Side-chain choices for a minibinder against a Bacteroidota thioredoxin family protein

The most distinctive residue of the site was a tryptophan, set in a loop just ahead of the Cys-Gly-Pro-Cys motif typical of thioredoxins. It belonged to the target, a thioredoxin family protein from Bacteroidota, against which variants of a 64-residue minibinder were ranked. All structures and binding effects described here were computed, not measured.

Target sequence: MLKFGSSGKFLITSALFLVFNSGVFAQHKQSAEAVVAGKEISFTNGTWKELTAQAAKSGKLIFVDVNTTWCGPCRLLKSTTFKDENVATYFNQHFISYSVDAEKGEGETLAEQWKVRAYPTLLLVNAEGKIVSRQIGYVNAERLLSWGKESAAQGPVAAR

Starting binder sequence: MKRKVRFKKIKGAYKKPFAIFYNENNQPVMAMPIPDDVENKEDILKLLKERGKDEFEVLGGEVQ

This is the structural model for those sequences.
Amino acid sequence: MLKFGSSGKFLITSALFLVFNSGVFAQHKQSAEAVVAGKEISFTNGTWKELTAQAAKSGKLIFVDVNTTWCGPCRLLKSTTFKDENVATYFNQHFISYSVDAEKGEGETLAEQWKVRAYPTLLLVNAEGKIVSRQIGYVNAERLLSWGKESAAQGPVAAR
Amino acid sequence: MKRKVRFKKIKGAYKKPFAIFYNENNQPVMAMPIPDDVENKEDILKLLKERGKDEFEVLGGEVQ
Repeated sequence: MLKFGSSGKFLITSALFLVFNSGVFAQHKQSAEAVVAGKEISFTNGTWKELTAQAAKSGKLIFVDVNTTWCGPCRLLKSTTFKDENVATYFNQHFISYSVDAEKGEGETLAEQWKVRAYPTLLLVNAEGKIVSRQIGYVNAERLLSWGKESAAQGPVAAR
Repeated sequence: MKRKVRFKKIKGAYKKPFAIFYNENNQPVMAMPIPDDVENKEDILKLLKERGKDEFEVLGGEVQ
């Protein structure tokens, strides 16, 4: 039963019959993934400390979107690139994603700490808080996806 | 290869001025706060260098 990317969890497939078509149900799994797989990047709520703890437990990098409410290119990124299904599928699987308003709450401190002076600034950060890779400004889906894959392939050691 | 941009300085009612940068297709690609005395292309280039944004080439711009 598919569930991702949409909140339509109404499909009642009571499995009265354990119909297993592992290759089909979903295709496995799980259904027609192309239909609902990764509608957009799913951003995690919480404090930065909570996010780094989650990253440490999972071994994933944290993808950070540093933005402000007045940033037009930030809104464009959110309405286009972050809603690309290929980007969303990859980022939701490989990273913990976090949105930071650089002018609010702990976002001011984080943006200063990361020396962010232009928006959007996209970061991959490890569980120790070290920046692995940085991308400044709007990027389209193909560029964001390749950047994410390149950064994940390098691993923490290449990020010194 | 440097990303080619034009800028527009916005003095809006908010608080500090900011610049919006547009690519050659007129899409907005970056925004940053700027000091009040930044007015022209040379000022913007200096600011970008100071902030480590050497991947941008500024083609021109305007002040609102």

Each trial altered the baseline, meaning the best design up to that point, and was compared with it. Residues cited with numbers up to 64 belong to the binder, and those with higher numbers to the target.

1. The first substitution was A31R, and predicted affinity worsened. Ala31, in the binder's third strand, had rested against target Trp70 and Pro73 and formed a backbone hydrogen bond with Tyr119. The variant gave no reliable bound structure, so it could only be inferred that a long, charged side chain suited these nonpolar rings poorly.

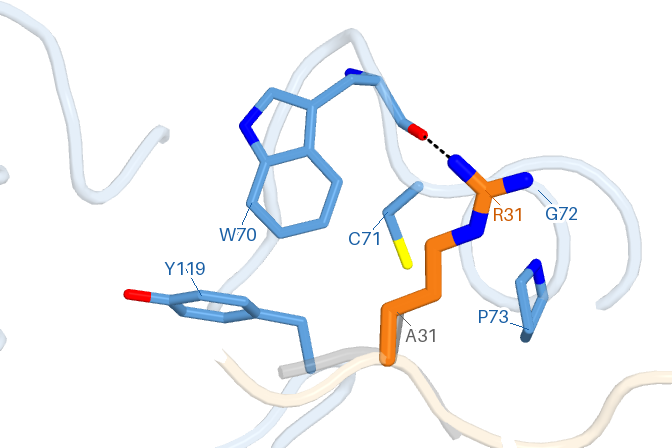
A31R beside target Trp70, Pro73 and Tyr119, with the old side chain in gray, the new one in orange and target residues in blue. Each close-up shows one of several predicted models, with close polar atoms joined by dashes; the text goes by what most predictions agree on, which may be fewer bonds.

2. Variant V29A showed essentially no change in computed affinity, and the baseline stood. This third-strand position kept its backbone hydrogen bond with target Tyr138 but stopped packing against that residue, suggesting that the packing contributed little.

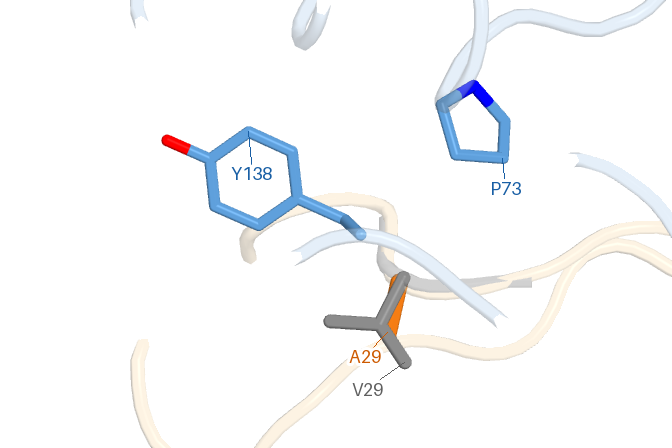
V29A with target Pro73 and Tyr138.

3. Modeled next was M30Y, which appeared to impair binding severely. Met30, also in the third strand, had lain against target Ala118. With tyrosine the binder could not be placed with confidence, perhaps because the site could not accommodate a ring tipped with a polar hydroxyl.

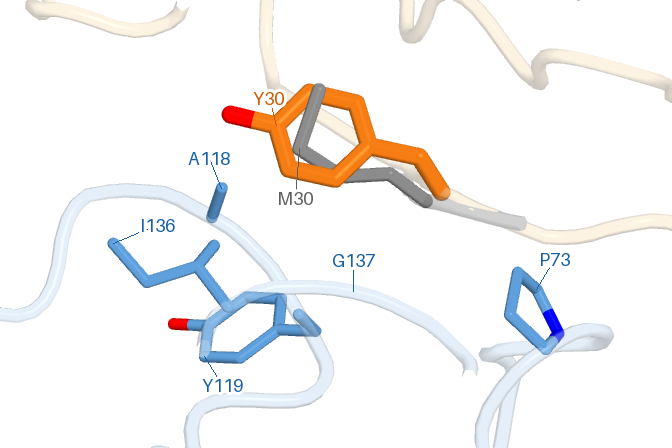
M30Y among target Ala118, Tyr119 and Ile136.

4. After A31M, the modeled interface was plausibly as stable as before, and alanine was retained. Methionine preserved the contacts of Ala31 and reached target Cys71, but binder Pro28 lost Leu76 and Pro33 lost Trp70. A flexible, uncharged chain apparently fitted, at some cost to neighboring contacts.

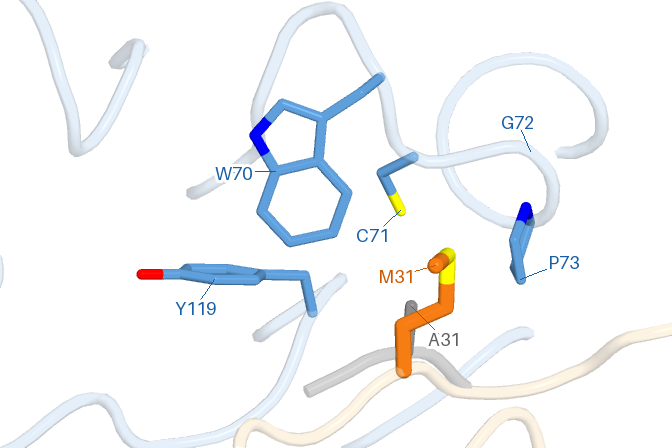
A31M with target Trp70, Cys71, Pro73 and Tyr119.

5. With M32Y, predicted affinity fell. Met32 had packed on target Ala118 from the third strand. No dependable complex emerged for the variant; possibly a rigid ring could not follow the surface as methionine had.

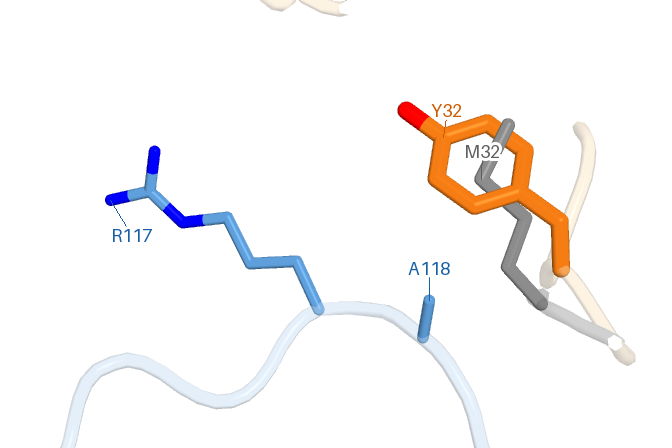
M32Y beside target Arg117 and Ala118.

6. Variant P33M brought no appreciable change in predicted affinity and was not kept. Proline and methionine both met target Trp70 from this third-strand position, so the longer chain seemed to add nothing useful.

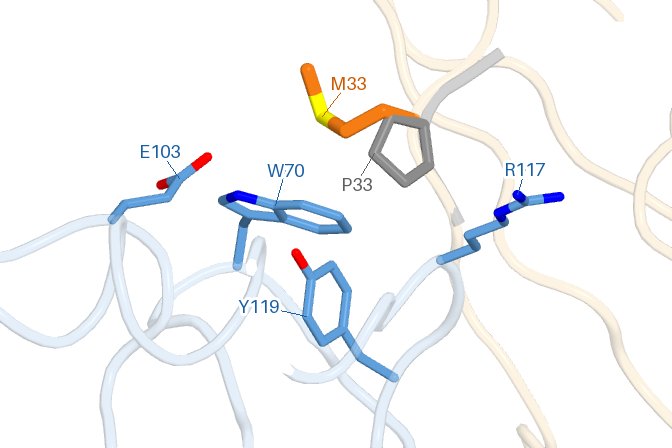
P33M with target Trp70, Glu103 and Tyr119.

7. When V29L was modeled, binding appeared unaffected, and valine stayed. The backbone bond to target Tyr138 survived, although packing on it did not. Binder Arg3 also lost its hydrogen bond to the Ile136 backbone, and Ala31 its contact with Pro73, losses that seemed tolerable here.

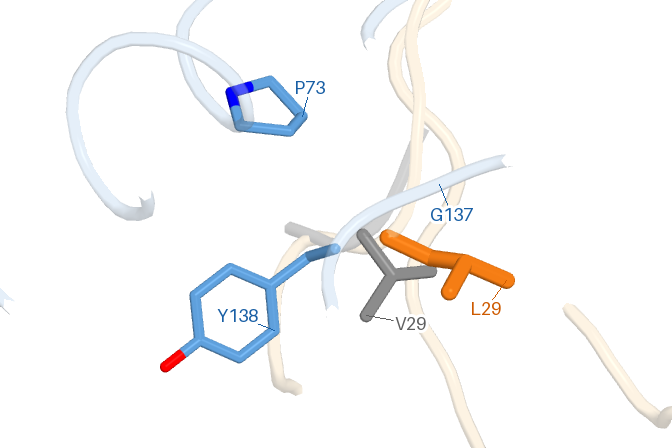
V29L near target Pro73, Gly137 and Tyr138.

8. The computed interface after M30F was plausibly about as stable as the baseline, which was retained. Phenylalanine only grazed target Pro73, Ala118, Tyr119 and Gly137, while the Arg3 bond to Ile136 and the Val29 packing on Tyr138 disappeared. Tolerance of this ring pointed to the hydroxyl as tyrosine's likely liability in trial 3.

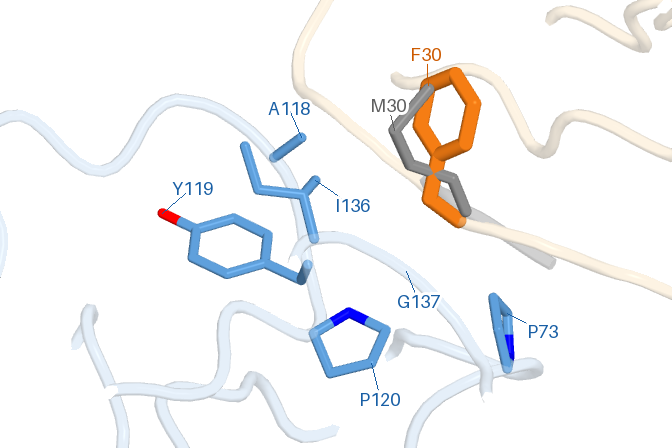
M30F among target Pro73, Ala118, Tyr119 and Gly137.

9. The next substitution was P28I, and predicted affinity worsened. Pro28, in the loop before the third strand, had packed on Pro73 and Leu76 of a target helix. The variant's placement was uncertain, but isoleucine, which branches close to the backbone, may have been an awkward shape there.

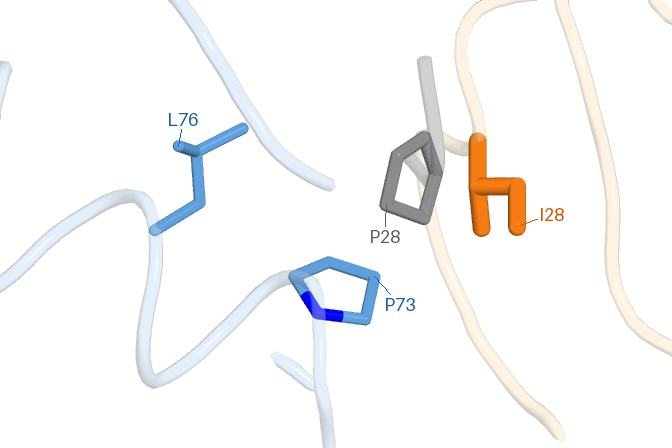
P28I beside target Pro73 and Leu76.

10. The variant combining F18Y and E55R showed a loss in computed affinity. In the binder's second strand, Tyr18 lay on target Trp70 as phenylalanine had. Loop residue 55 gave up a marginal contact with target Ile136, and Arg3 lost its bond to that residue's backbone. Neither substitution could be blamed individually.

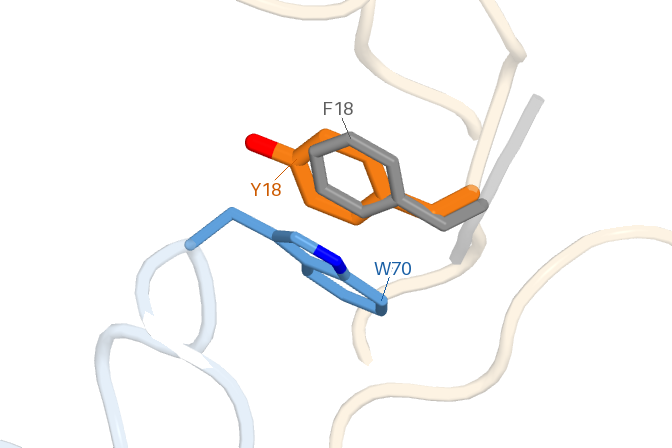
F18Y with target Trp70.

11. Modeled together, K16F and P28M appeared to enhance binding greatly, and both entered the baseline. Loop residue Lys16 had made no steady contact, whereas Phe16 packed on target Trp70. Met28 covered Gly72 and Pro73 where proline had covered Pro73 and Leu76, and binder Tyr14 gained a hydrogen bond to Glu103. Either substitution could have buried more nonpolar surface, and this trial did not separate them.

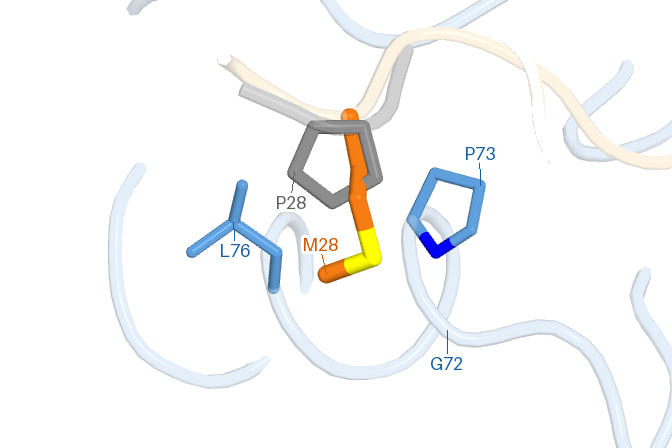
P28M with target Gly72, Pro73 and Leu76.

12. After M28E, the modeled interface was plausibly far less stable. Glutamate kept target Pro73 but lost Gly72, and binder Ala31 came away from Cys71 and Pro73, both of which it touched in the baseline. A carboxylate is costly to remove from water, and this nonpolar patch probably offered little in return.

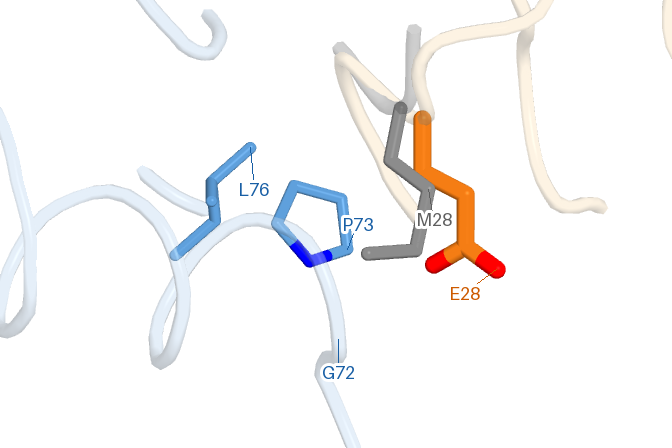
M28E beside target Gly72, Pro73 and Leu76.

13. With A31L and E55R together, predicted affinity fell sharply. Ala31 had nestled among target Trp70, Cys71 and Pro73, while Glu55 had only brushed Ile136. Crowding by the branched leucine was a reasonable guess, but there was no trustworthy bound structure, and E55R had also been part of the loss in trial 10.

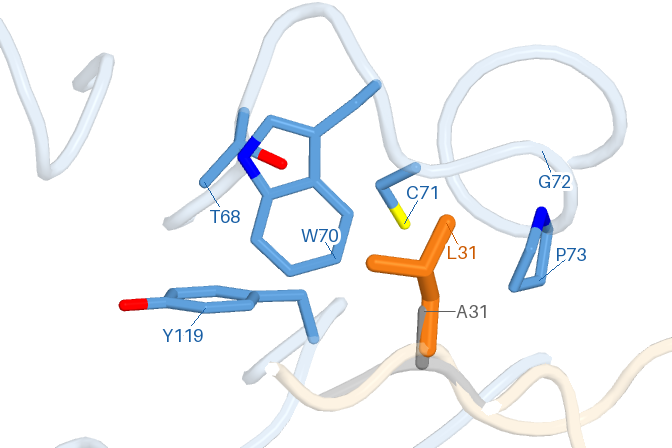
A31L, with the variant laid onto the earlier design's pose, near target Trp70, Cys71, Pro73 and Tyr119.

14. Variant R51K showed a gain in computed affinity and became the baseline. Arg51, in the binder's helix, had packed against target Arg117, bringing two positive charges close. Lys51 lay against Arg134 instead, while binder Lys49 took up Arg117 and Lys53 left Ile136. Since one like-charge pairing replaced another, the contacts did not clearly explain the gain.

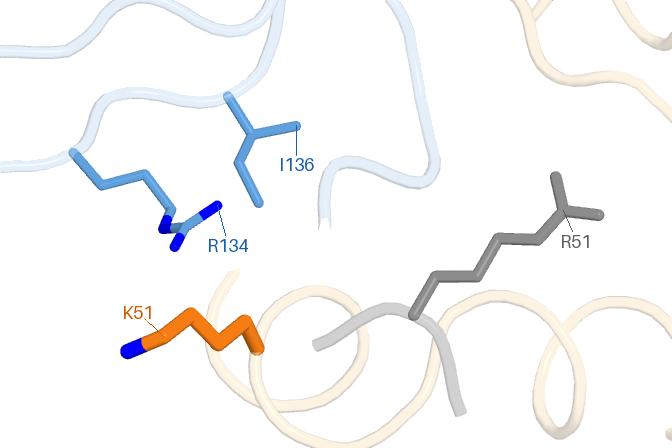
R51K, with the old binder laid onto the new pose, near target Arg134 and Ile136.

15. Modeled next was A31I, which appeared to impair binding. Isoleucine kept target Trp70, Pro73 and the backbone bond to Tyr119, but lost Cys71. Binder Tyr14 lost its bond to Glu103, Met28 lost Gly72, and the charge of Lys49 came close to that of Arg117. Because methionine had been tolerated at position 31 in an earlier baseline, branching seemed a likelier problem than size alone.

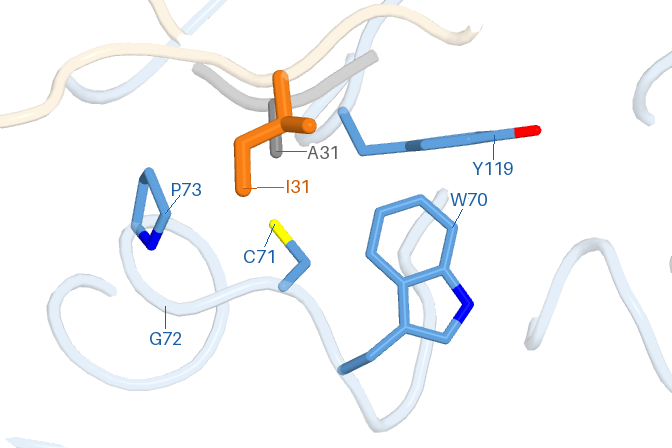
A31I among target Trp70, Cys71, Pro73 and Tyr119.

16. The computed interface after M28P was plausibly much less stable. Met28 spanned target Gly72, Pro73 and Leu76 in this baseline, and proline missed Gly72. Among other shifts, binder Pro33 lost Tyr119 and Lys51 moved from Arg134 to Arg117. With Phe16 still present, this reversal indicated that Met28 mattered in its own right.

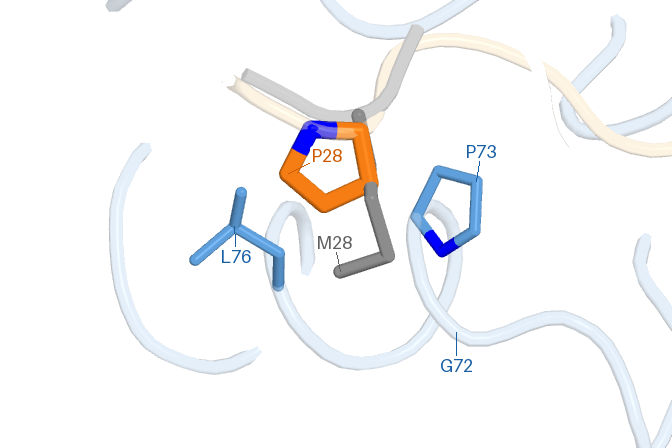
M28P with target Gly72, Pro73 and Leu76.

17. V29M and L48Q were tried together, and predicted affinity worsened. Met29 added packing on target Tyr138 to its backbone bond, while Gln48, in the binder's helix, lost leucine's slight contact with Arg117. Binder Pro33 left Tyr119, and Lys51 left Arg134 to replace Lys49 at Arg117. The earlier tolerance at position 29 cast suspicion on L48Q, but no variant isolated it.

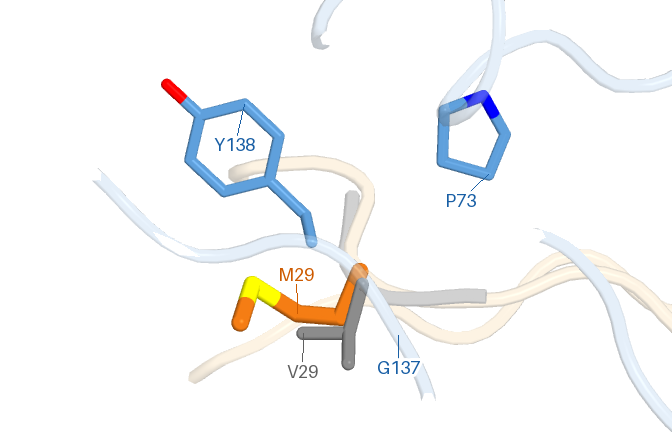
V29M near target Pro73, Gly137 and Tyr138.

18. Variant M28F showed a large loss in computed affinity. Of methionine's three target partners, phenylalanine kept only Pro73. Binder Ala31 lost Cys71 and Pro73, and Lys51 again replaced Lys49 at Arg117. Nonpolar character alone seemed insufficient, and the target helix probably favored a slender chain able to bend along it.

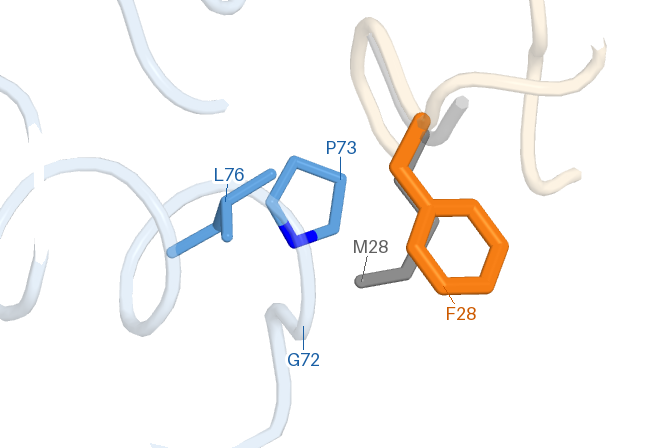
M28F beside target Gly72, Pro73 and Leu76.

19. When K53I was modeled, it appeared to enhance binding, and it was kept. Loop residue Lys53 had no stable partner in the baseline, whereas Ile53 packed on target Arg117. Binder Lys51 moved there from Arg134, Lys49 withdrew, and Pro33 lost Tyr119. Those shifts had also accompanied the loss in trial 17, so the benefit more likely came from nonpolar packing on the arginine and one less positive charge nearby.

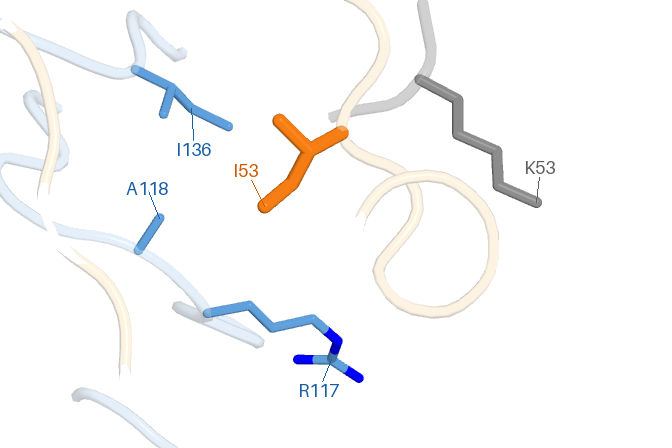
K53I with target Arg117, Ala118 and Ile136.

The best design overall carried K16F, P28M, R51K and K53I. Its predicted binding was far better than that of the start, and its interface was modeled with confidence.

Final binder sequence: MKRKVRFKKIKGAYKFPFAIFYNENNQMVMAMPIPDDVENKEDILKLLKEKGIDEFEVLGGEVQ

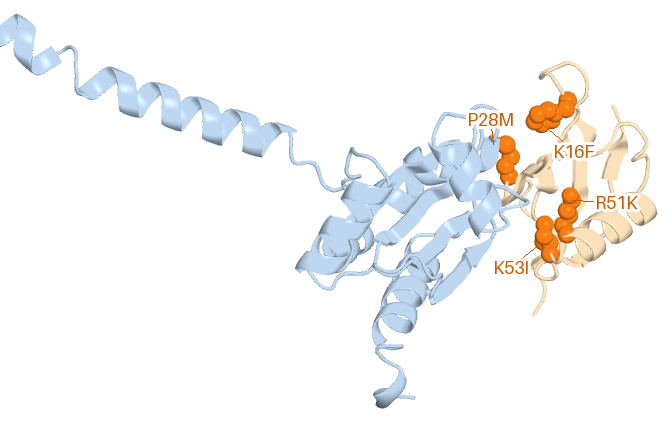
The whole final complex, with the target in pale blue, the binder in pale orange and the side chains that differ from the start as orange spheres.

The predictions favored a binder whose third strand made backbone hydrogen bonds from positions 29 and 31 to target Tyr138 and Tyr119. Around target Trp70 they favored a cluster of rings, supplied by binder Tyr14, Phe16, Phe18 and Pro33, with Tyr14 also bonding to Glu103, although the separate value of Phe16 was untested. Binder Met30 and Met32 covered Ala118, Phe56 lay on Ile136, and Arg3 bonded to the Tyr138 backbone.

The clearest preference was for a flexible, nonpolar methionine at position 28, against target Gly72 and Pro73. Position 31 was well served by alanine and tolerated methionine, while positions 29 and 33 accepted the nonpolar replacements tried singly. Near target Arg117, lysine was favored over arginine at 51, and isoleucine over lysine at 53. The predictions argued against charged, rigid or branched side chains at 28, charged or branched ones at 31, and tyrosine at 30 or 32.